# Antibody Fv design against a HicA family toxin

Target, a bacterial addiction module toxin of the HicA family: MIHHLKNTPVRKLIRALEQDGFQYRKRKGSQRVYRHPDGRRVVIHYYHAKDTLPPGTLKSFLDGTKWNIDDLKRLRLRRTS

Starting Fv, numbered sequentially along each chain: VH: EVQLVESGGGLVQPGGSLRLSCAASGFTLSSYAMSWVRQAPGKGLEWVSLILRSSGNIYYADSVKGRFTISRDNSKNTLYLQMNSLRAEDTAVYYCARLAGLVGGKIEYVWGQGTLVTVSS VL: DIQMTQSPSSLSASVGDRVTITCQASQDIDGILNWYQQKPGKAPKLLIYDADYLATGVPSRFSGSGSGTDFTFTISSLQPEDIATYYCQQVGPDRWTFGQGTKVEIK

This is the structural model for those sequences.
Amino acid sequence: MIHHLKNTPVRKLIRALEQDGFQYRKRKGSQRVYRHPDGRRVVIHYYHAKDTLPPGTLKSFLDGTKWNIDDLKRLRLRRTS
Amino acid sequence: EVQLVESGGGLVQPGGSLRLSCAASGFTLSSYAMSWVRQAPGKGLEWVSLILRSSGNIYYADSVKGRFTISRDNSKNTLYLQMNSLRAEDTAVYYCARLAGLVGGKIEYVWGQGTLVTVSS
Amino acid sequence: DIQMTQSPSSLSASVGDRVTITCQASQDIDGILNWYQQKPGKAPKLLIYDADYLATGVPSRFSGSGSGTDFTFTISSLQPEDIATYYCQQVGPDRWTFGQGTKVEIK
Repeated sequence: MIHHLKNTPVRKLIRALEQDGFQYRKRKGSQRVYRHPDGRRVVIHYYHAKDTLPPGTLKSFLDGTKWNIDDLKRLRLRRTS
Repeated sequence: EVQLVESGGGLVQPGGSLRLSCAASGFTLSSYAMSWVRQAPGKGLEWVSLILRSSGNIYYADSVKGRFTISRDNSKNTLYLQMNSLRAEDTAVYYCARLAGLVGGKIEYVWGQGTLVTVSS
Repeated sequence: DIQMTQSPSSLSASVGDRVTITCQASQDIDGILNWYQQKPGKAPKLLIYDADYLATGVPSRFSGSGSGTDFTFTISSLQPEDIATYYCQQVGPDRWTFGQGTKVEIK
């Protein structure tokens, strides 16, 4: 999963969070907290929408989303065939 | 109108089995996280099981783990709870609930009316 | 597992009184803390989402606050229609936990 997203701009990751029903909750500097009503929580760190996430940060992001490969296709983070 | 309707409750002997159904209307059930919650007569709410939208994310309370199975059938827009090896302490009203999470949607949890399960010899 | 402890288990107050209910988690909550109202024979109704957000259509006399392990639910001016049992709920990514409930009555 990580390999599919390592060059993805943060703006696309945030769009995908919002499309999946995550809601922006608070900001602390460059950190943003997104929560989903089902209890999922994601912290995302960036300064510019075009930034990408380092591999360790991207893994933490994906762990928080509980997305599988079908979710990436549904959320337009990976092309459907 | 968004609606959840539980069915399949009834009287069953200890050690028996029941399958509860939760029929959804007004929305696509597979697009949401769903949960079962029970309430014993005169008692508080107790969480039973959770199924997230993303496949492979199914969870159970310790008190039912190994005996209960949550599932959904997308073709019937229906959530199920298969209950095996039933015990007297499983006696409760069982509710299904839909969690909010749509893009652009507002925060809204939807609950059914409940179905009574009585486990008694 | 996270345990949620509500206090008090019951209370009786007059119309117009400020009512406060607390919910204490056994460990720091990494999930969402909700508050529900339940009237006899009815399904629970969400009042407060994620500690302090008022749910759609819920009167402004209801509020919530708190973080970490200590959460508070308040009715600023108790009304006759607020007779119910109130529950806190922790919503994590892999489990839910409810408090024991608080029965609120008008004296």

Every structure and binding outcome here comes from computation, and nothing was measured.

## CDR-H2 and the light-chain loops

Trial 1. Heavy N57 rests against target K66, and light I32 against target R35 and P37. What do heavy N57Y and light I32W do to the starting design?

Result: Predicted binding is weaker. Y57 still meets K66, while W32 lies against R35 and R41 but leaves P37. The indole may be too bulky to sit beside that proline, though either swap could be responsible.

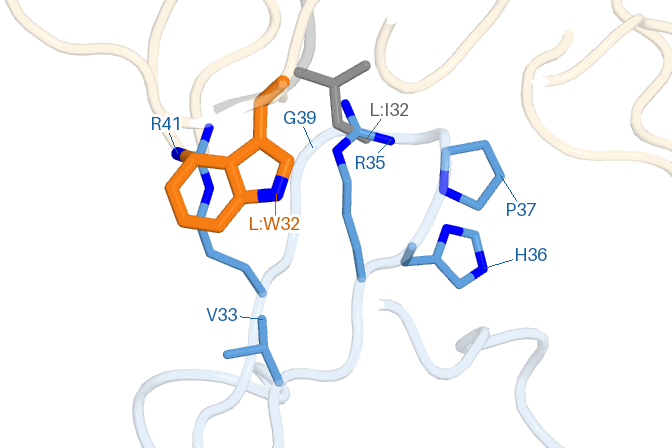
Light I32W near target R35, P37 and R41, with the old side chain gray, the new one orange and target residues blue. Throughout, dashed lines are the polar contacts of just the one model drawn; the text follows the consensus of the predictions, so the two can differ.

Trial 2. The backbone of light G31 hydrogen-bonds to target R35. What if light G31T accompanies heavy N57Y, the swap beside target K66?

Result: The pair is expected to reduce affinity. T31 also bonds to R35, but heavy S55 loses its hydrogen bond to target N68, and light I32 leaves target P37. N57Y is common to both setbacks but is never tested alone.

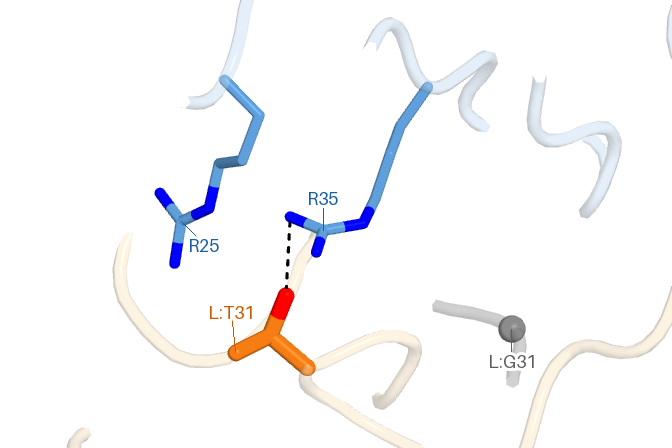
Light G31T with target R25 and R35, the old binder laid onto the new pose.

Trial 3. Heavy S54 hydrogen-bonds to target D71, and light P93 lies against target G39 and R40. How do heavy S54K and light P93N fare?

Result: Predicted binding is far weaker. The complex cannot be modelled reliably, so there are no contacts to interpret. Losing a short hydrogen-bond donor or a loop-stiffening proline could each matter.

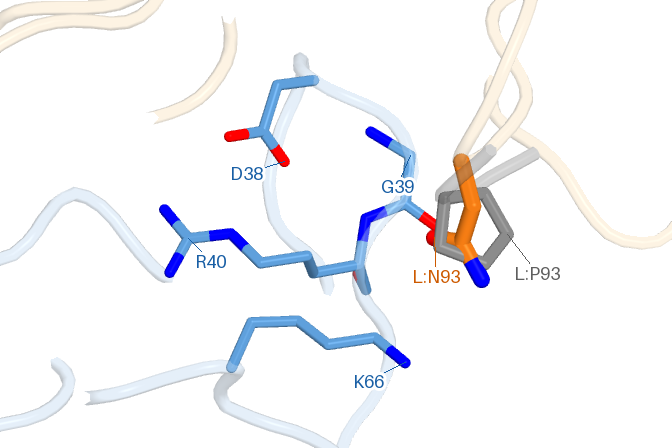
Light P93N with target D38, G39, R40 and K66.

Trial 4. Light I29 has no lasting contact with the target, while light I32 touches target R35 and P37. What follows from light I29D and I32F?

Result: These swaps are predicted to boost binding, and the design becomes the running best. The backbone of D29 bonds to target R41, and F32 covers R35, H36 and P37. A flat ring plausibly suits this surface if, unlike tryptophan, it stays on P37. Aspartate also suits the basic surroundings, so the credit cannot be divided.

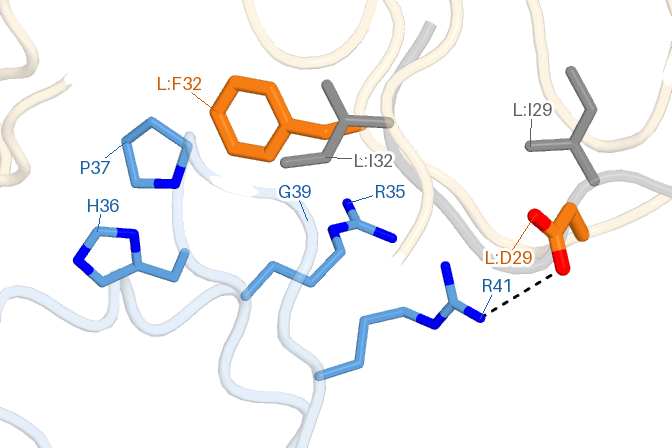
Light I32F and I29D with target R35, H36, P37 and R41.

Trial 5. Heavy S54 now bonds to both target D71 and the backbone of target K66, while light P93 only grazes target G39 and R40. What do heavy S54Q and light P93S change?

Result: Affinity is expected to fall sharply. S93 forms a backbone hydrogen bond with G39, but Q54 loses the serine's bonds. Glutamine is probably too long to place its polar end where the hydroxyl sat.

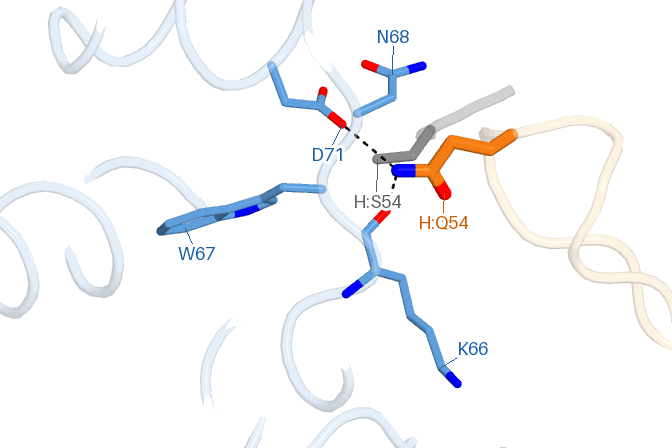
Heavy S54Q with target K66, N68 and D71.

Trial 6. Heavy L99 leans on target D38. What happens with heavy L99W plus heavy S54D, which replaces the serine bonded to target K66 and D71?

Result: The swaps are predicted to diminish binding greatly. W99 reaches target P37 as well as D38, but D54 keeps neither bond and brings negative charge near D71. Lysine, glutamine and aspartate at heavy 54 all accompany large losses, suggesting that serine fits closely, although each came with another swap.

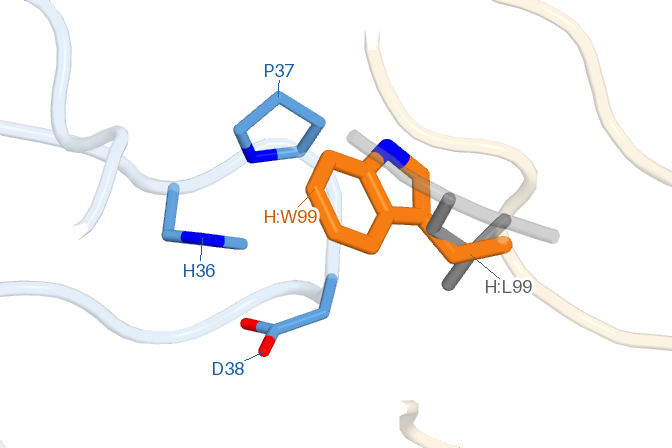
Heavy L99W with target H36, P37 and D38.

## The heavy chain around target P37 and D38

Trial 7. Heavy A33 touches target D38, and heavy Y109 lies against target P37 and bonds to its backbone. Where do heavy A33R and Y109L lead?

Result: Predicted binding is much weaker. R33 makes a salt bridge with D38 but approaches the like-charged target R40, and L109 loses touch with the target. The pose shifts, taking heavy L52 off D38 and R40. The new bridge apparently cannot offset these disruptions.

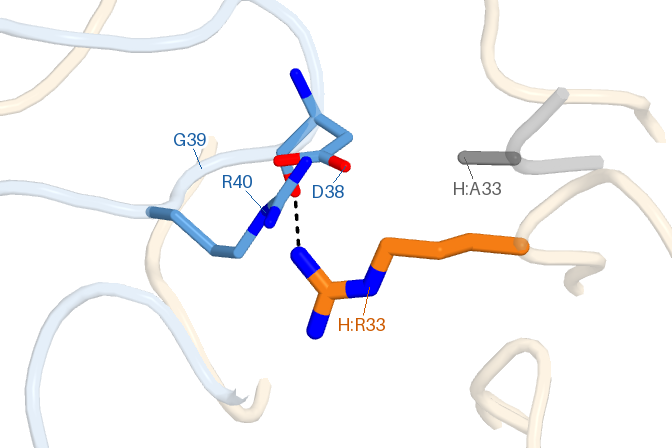
Heavy A33R with target D38, G39 and R40.

Trial 8. Heavy L99 contacts target D38, and heavy K106 just brushes target Q23. What is the effect of heavy L99V and K106I?

Result: They are expected to enhance affinity, and both join the running best. V99 touches target P37 as well as D38, while I106 remains peripheral. Compact valine may fit this loop better, or removing a lysine may help against a basic target.

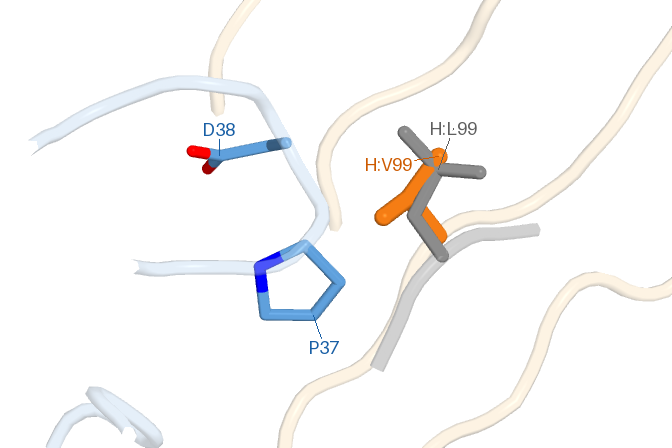
Heavy L99V with target P37 and D38.

Trial 9. Heavy N57 sits against target K66, and light F32 spans target Q23, R35, H36 and P37. How does the design respond to heavy N57D and light F32Y?

Result: Predicted binding drops steeply. D57 forms a salt bridge with K66 and Y32 a hydrogen bond with Q23, but heavy S54 loses its bond to the K66 backbone. A disturbed CDR-H2 may contribute, though the contacts hardly explain so large a loss.

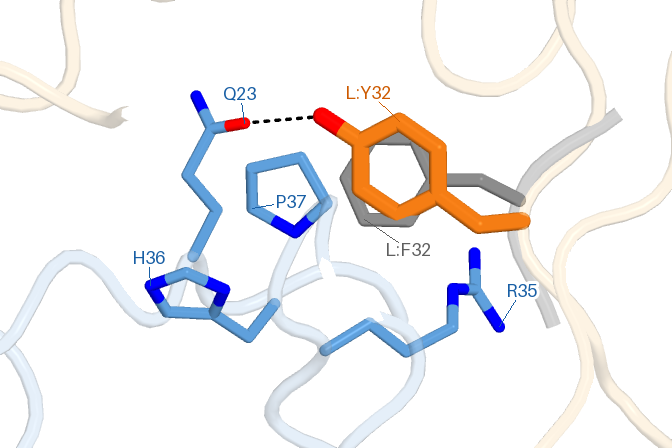
Light F32Y with target Q23, R35, H36 and P37.

Trial 10. Heavy G101 skims target G21, Q23, H36 and P37, and light D29 is now only loosely beside target R41. What comes of heavy G101V with light D29I?

Result: Predicted binding is essentially unchanged, so the running best stands. V101 settles against G21, Q23 and P37, while I29 disengages and light F32 leaves P37. Gains and losses may cancel.

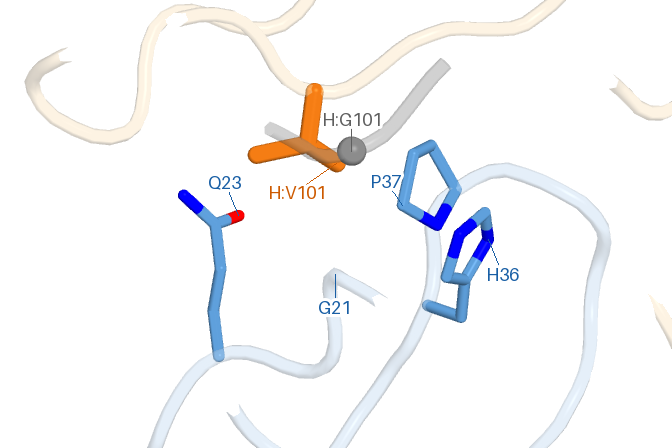
Heavy G101V with target G21, Q23, H36 and P37.

Trial 11. Heavy A33 meets target D38, and heavy G105 has only a glancing contact with target Q23. What about heavy A33G and G105A?

Result: This combination is expected to reduce affinity. Neither new residue holds a contact, and heavy I107 leaves Q23. The methyl of A33 probably fills useful space beside D38, though adding one at heavy 105 could also strain CDR-H3.

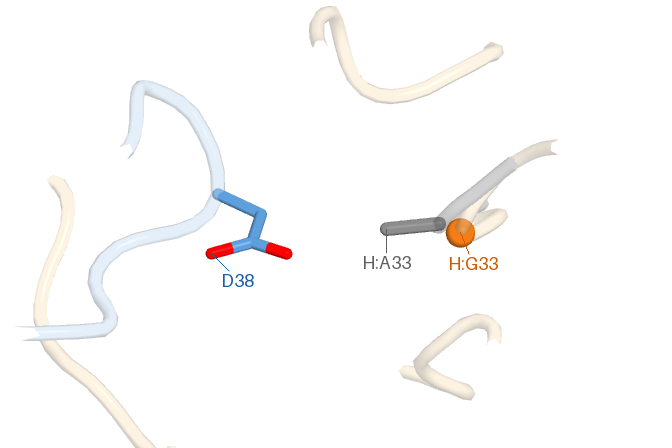
Heavy A33G with target D38.

Trial 12. Light G31 bonds through its backbone to target R35. Light D50 forms salt bridges with target R25 and R35, plus a backbone hydrogen bond to R25. What do light G31K and D50E bring?

Result: Predicted binding is weaker. K31 makes little contact with R35, and E50 keeps the bridge to R25 but loses the R35 bridge and the backbone bond. The longer acid may be misaligned, and lysine adds positive charge beside arginines.

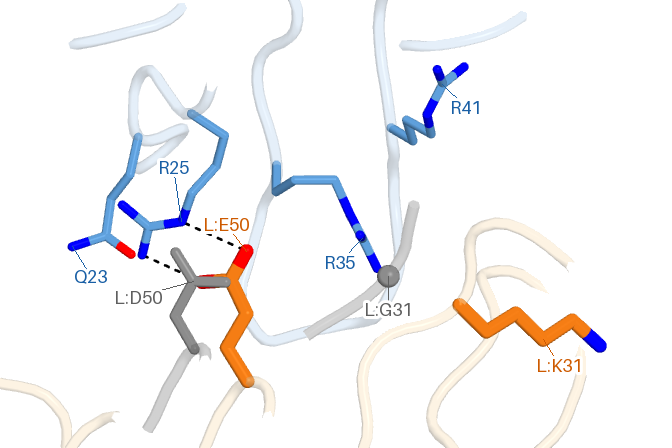
Light D50E and G31K with target Q23, R25, R35 and R41.

Trial 13. Heavy G101 skims the surface around target G21 and P37, and heavy I107 touches target Q23 and P37. What happens when heavy G101V is paired with heavy I107V?

Result: The pair is predicted to boost binding and is carried into the running best. V101 lies against G21 and P37, and V107 keeps P37 while releasing Q23. Trimming heavy 107 may make room for the new valine. Alternatively, G101V may be helpful in itself, its benefit masked by light D29I in trial 10.

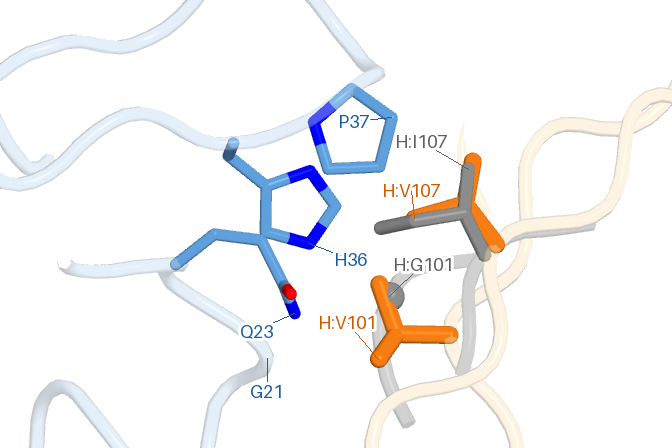
Heavy G101V and I107V with target G21, Q23, H36 and P37.

## The target's R35–G39 stretch and nearby R25

Trial 14. Heavy A33 still touches target D38, while light G31 is now only lightly in contact with target R35. How do heavy A33G and light G31L compare with the running best?

Result: A large drop in affinity is predicted. L31 makes a backbone hydrogen bond to R35, but G33 again loses D38. Threonine, lysine and leucine at light 31 all appear in losing pairs, so that loop may need glycine's flexibility, though no trial isolates this.

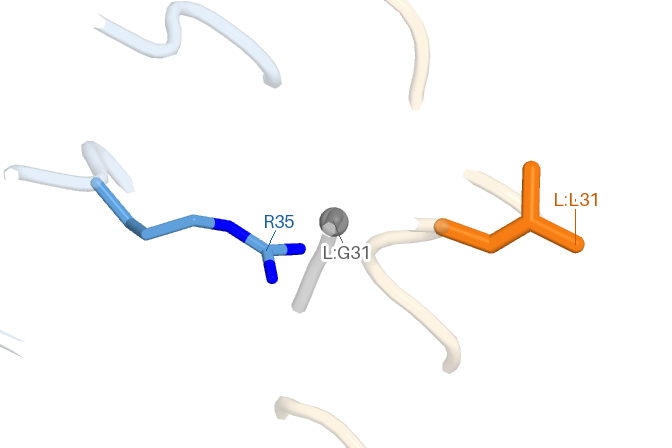
Light G31L with target R35.

Trial 15. Heavy V99 contacts target P37 and D38, and heavy V101 contacts target G21 and P37. What follows from heavy V99H and V101T?

Result: They are expected to reduce affinity substantially. H99 retains only D38, T101 comes away from the target, and heavy Y109 no longer lies against P37. Polar groups are likely poor partners for the nonpolar proline ring.

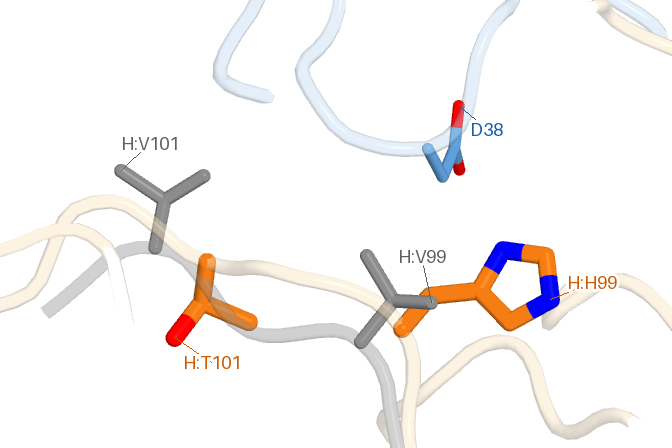
Heavy V101T and V99H with target D38, the old binder laid onto the new pose.

Trial 16. Light F32 covers target Q23, R35, H36 and P37, and light Y53 rests on target R25. What do light F32Y and Y53K do?

Result: Expected affinity stays about level, and neither swap is kept. Y32 holds R35, H36 and P37, while K53 disengages. Light D50 and D52 lose salt bridges to R35 and R25 respectively, perhaps offset by a new one from light D30 to R25. Tyrosine seems tolerable at light 32, which points toward heavy N57D in trial 9.

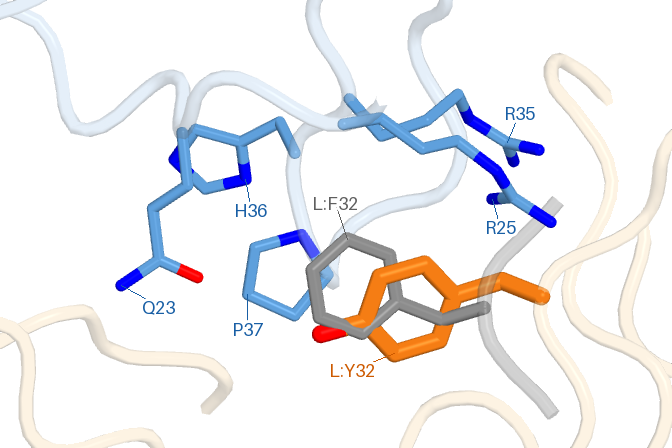
Light F32Y with target Q23, R25, R35, H36 and P37.

Trial 17. Heavy V107 touches target P37, and light G92 sits at the fringe of target D38 and G39. What is the outcome of heavy V107G and light G92D?

Result: Predicted binding is far weaker. G107 loses contact and heavy V101 leaves target G21 and P37, although heavy L102 moves onto P37. V107 may brace CDR-H3. D92 gains no firm contact and puts an acid near D38, which could also hurt.

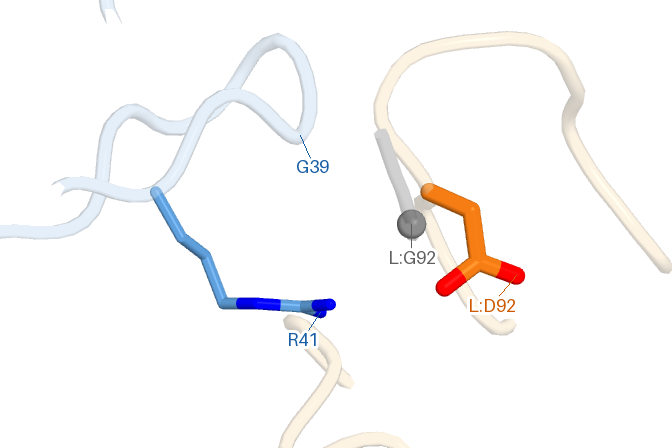
Light G92D with target G39 and R41.

## The whole interface

The best design is that of trial 13, carrying light I29D and I32F with heavy L99V, G101V, K106I and I107V. Its predicted binding is far stronger than that of the start, and its interface is modelled with confidence.

Final Fv: VH: EVQLVESGGGLVQPGGSLRLSCAASGFTLSSYAMSWVRQAPGKGLEWVSLILRSSGNIYYADSVKGRFTISRDNSKNTLYLQMNSLRAEDTAVYYCARVAVLVGGIVEYVWGQGTLVTVSS VL: DIQMTQSPSSLSASVGDRVTITCQASQDDDGFLNWYQQKPGKAPKLLIYDADYLATGVPSRFSGSGSGTDFTFTISSLQPEDIATYYCQQVGPDRWTFGQGTKVEIK

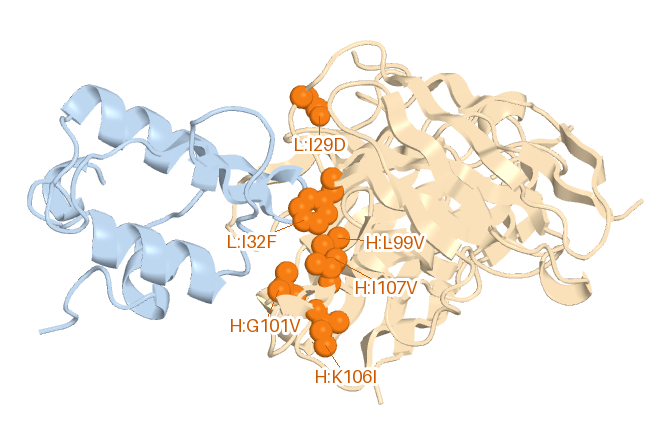
The final complex, with the target pale blue, the binder pale orange and side chains that differ from the start as orange spheres.

The predictions favor compact, nonpolar side chains around target P37 and D38: valines at heavy 99, 101 and 107, and alanine at heavy 33. Heavy Y109 adds a hydrogen bond to the P37 backbone, and phenylalanine, or possibly tyrosine, at light 32 covers target R35 through P37.

At the edges they favor short polar residues. Light D50 and D52 pair with target R25, and D50 also reaches target R27 and R35, while light D29 and D30 sit by target R41. Heavy S54, S55 and N57 meet target K66, N68 and D71.

With the caution that every swap came in a pair, the predictions argue against replacing heavy S54 or light G31, putting polar groups at heavy 99 and 101, or cutting heavy 33 or 107 back to glycine. They also discourage adding a salt bridge at the expense of the existing fit.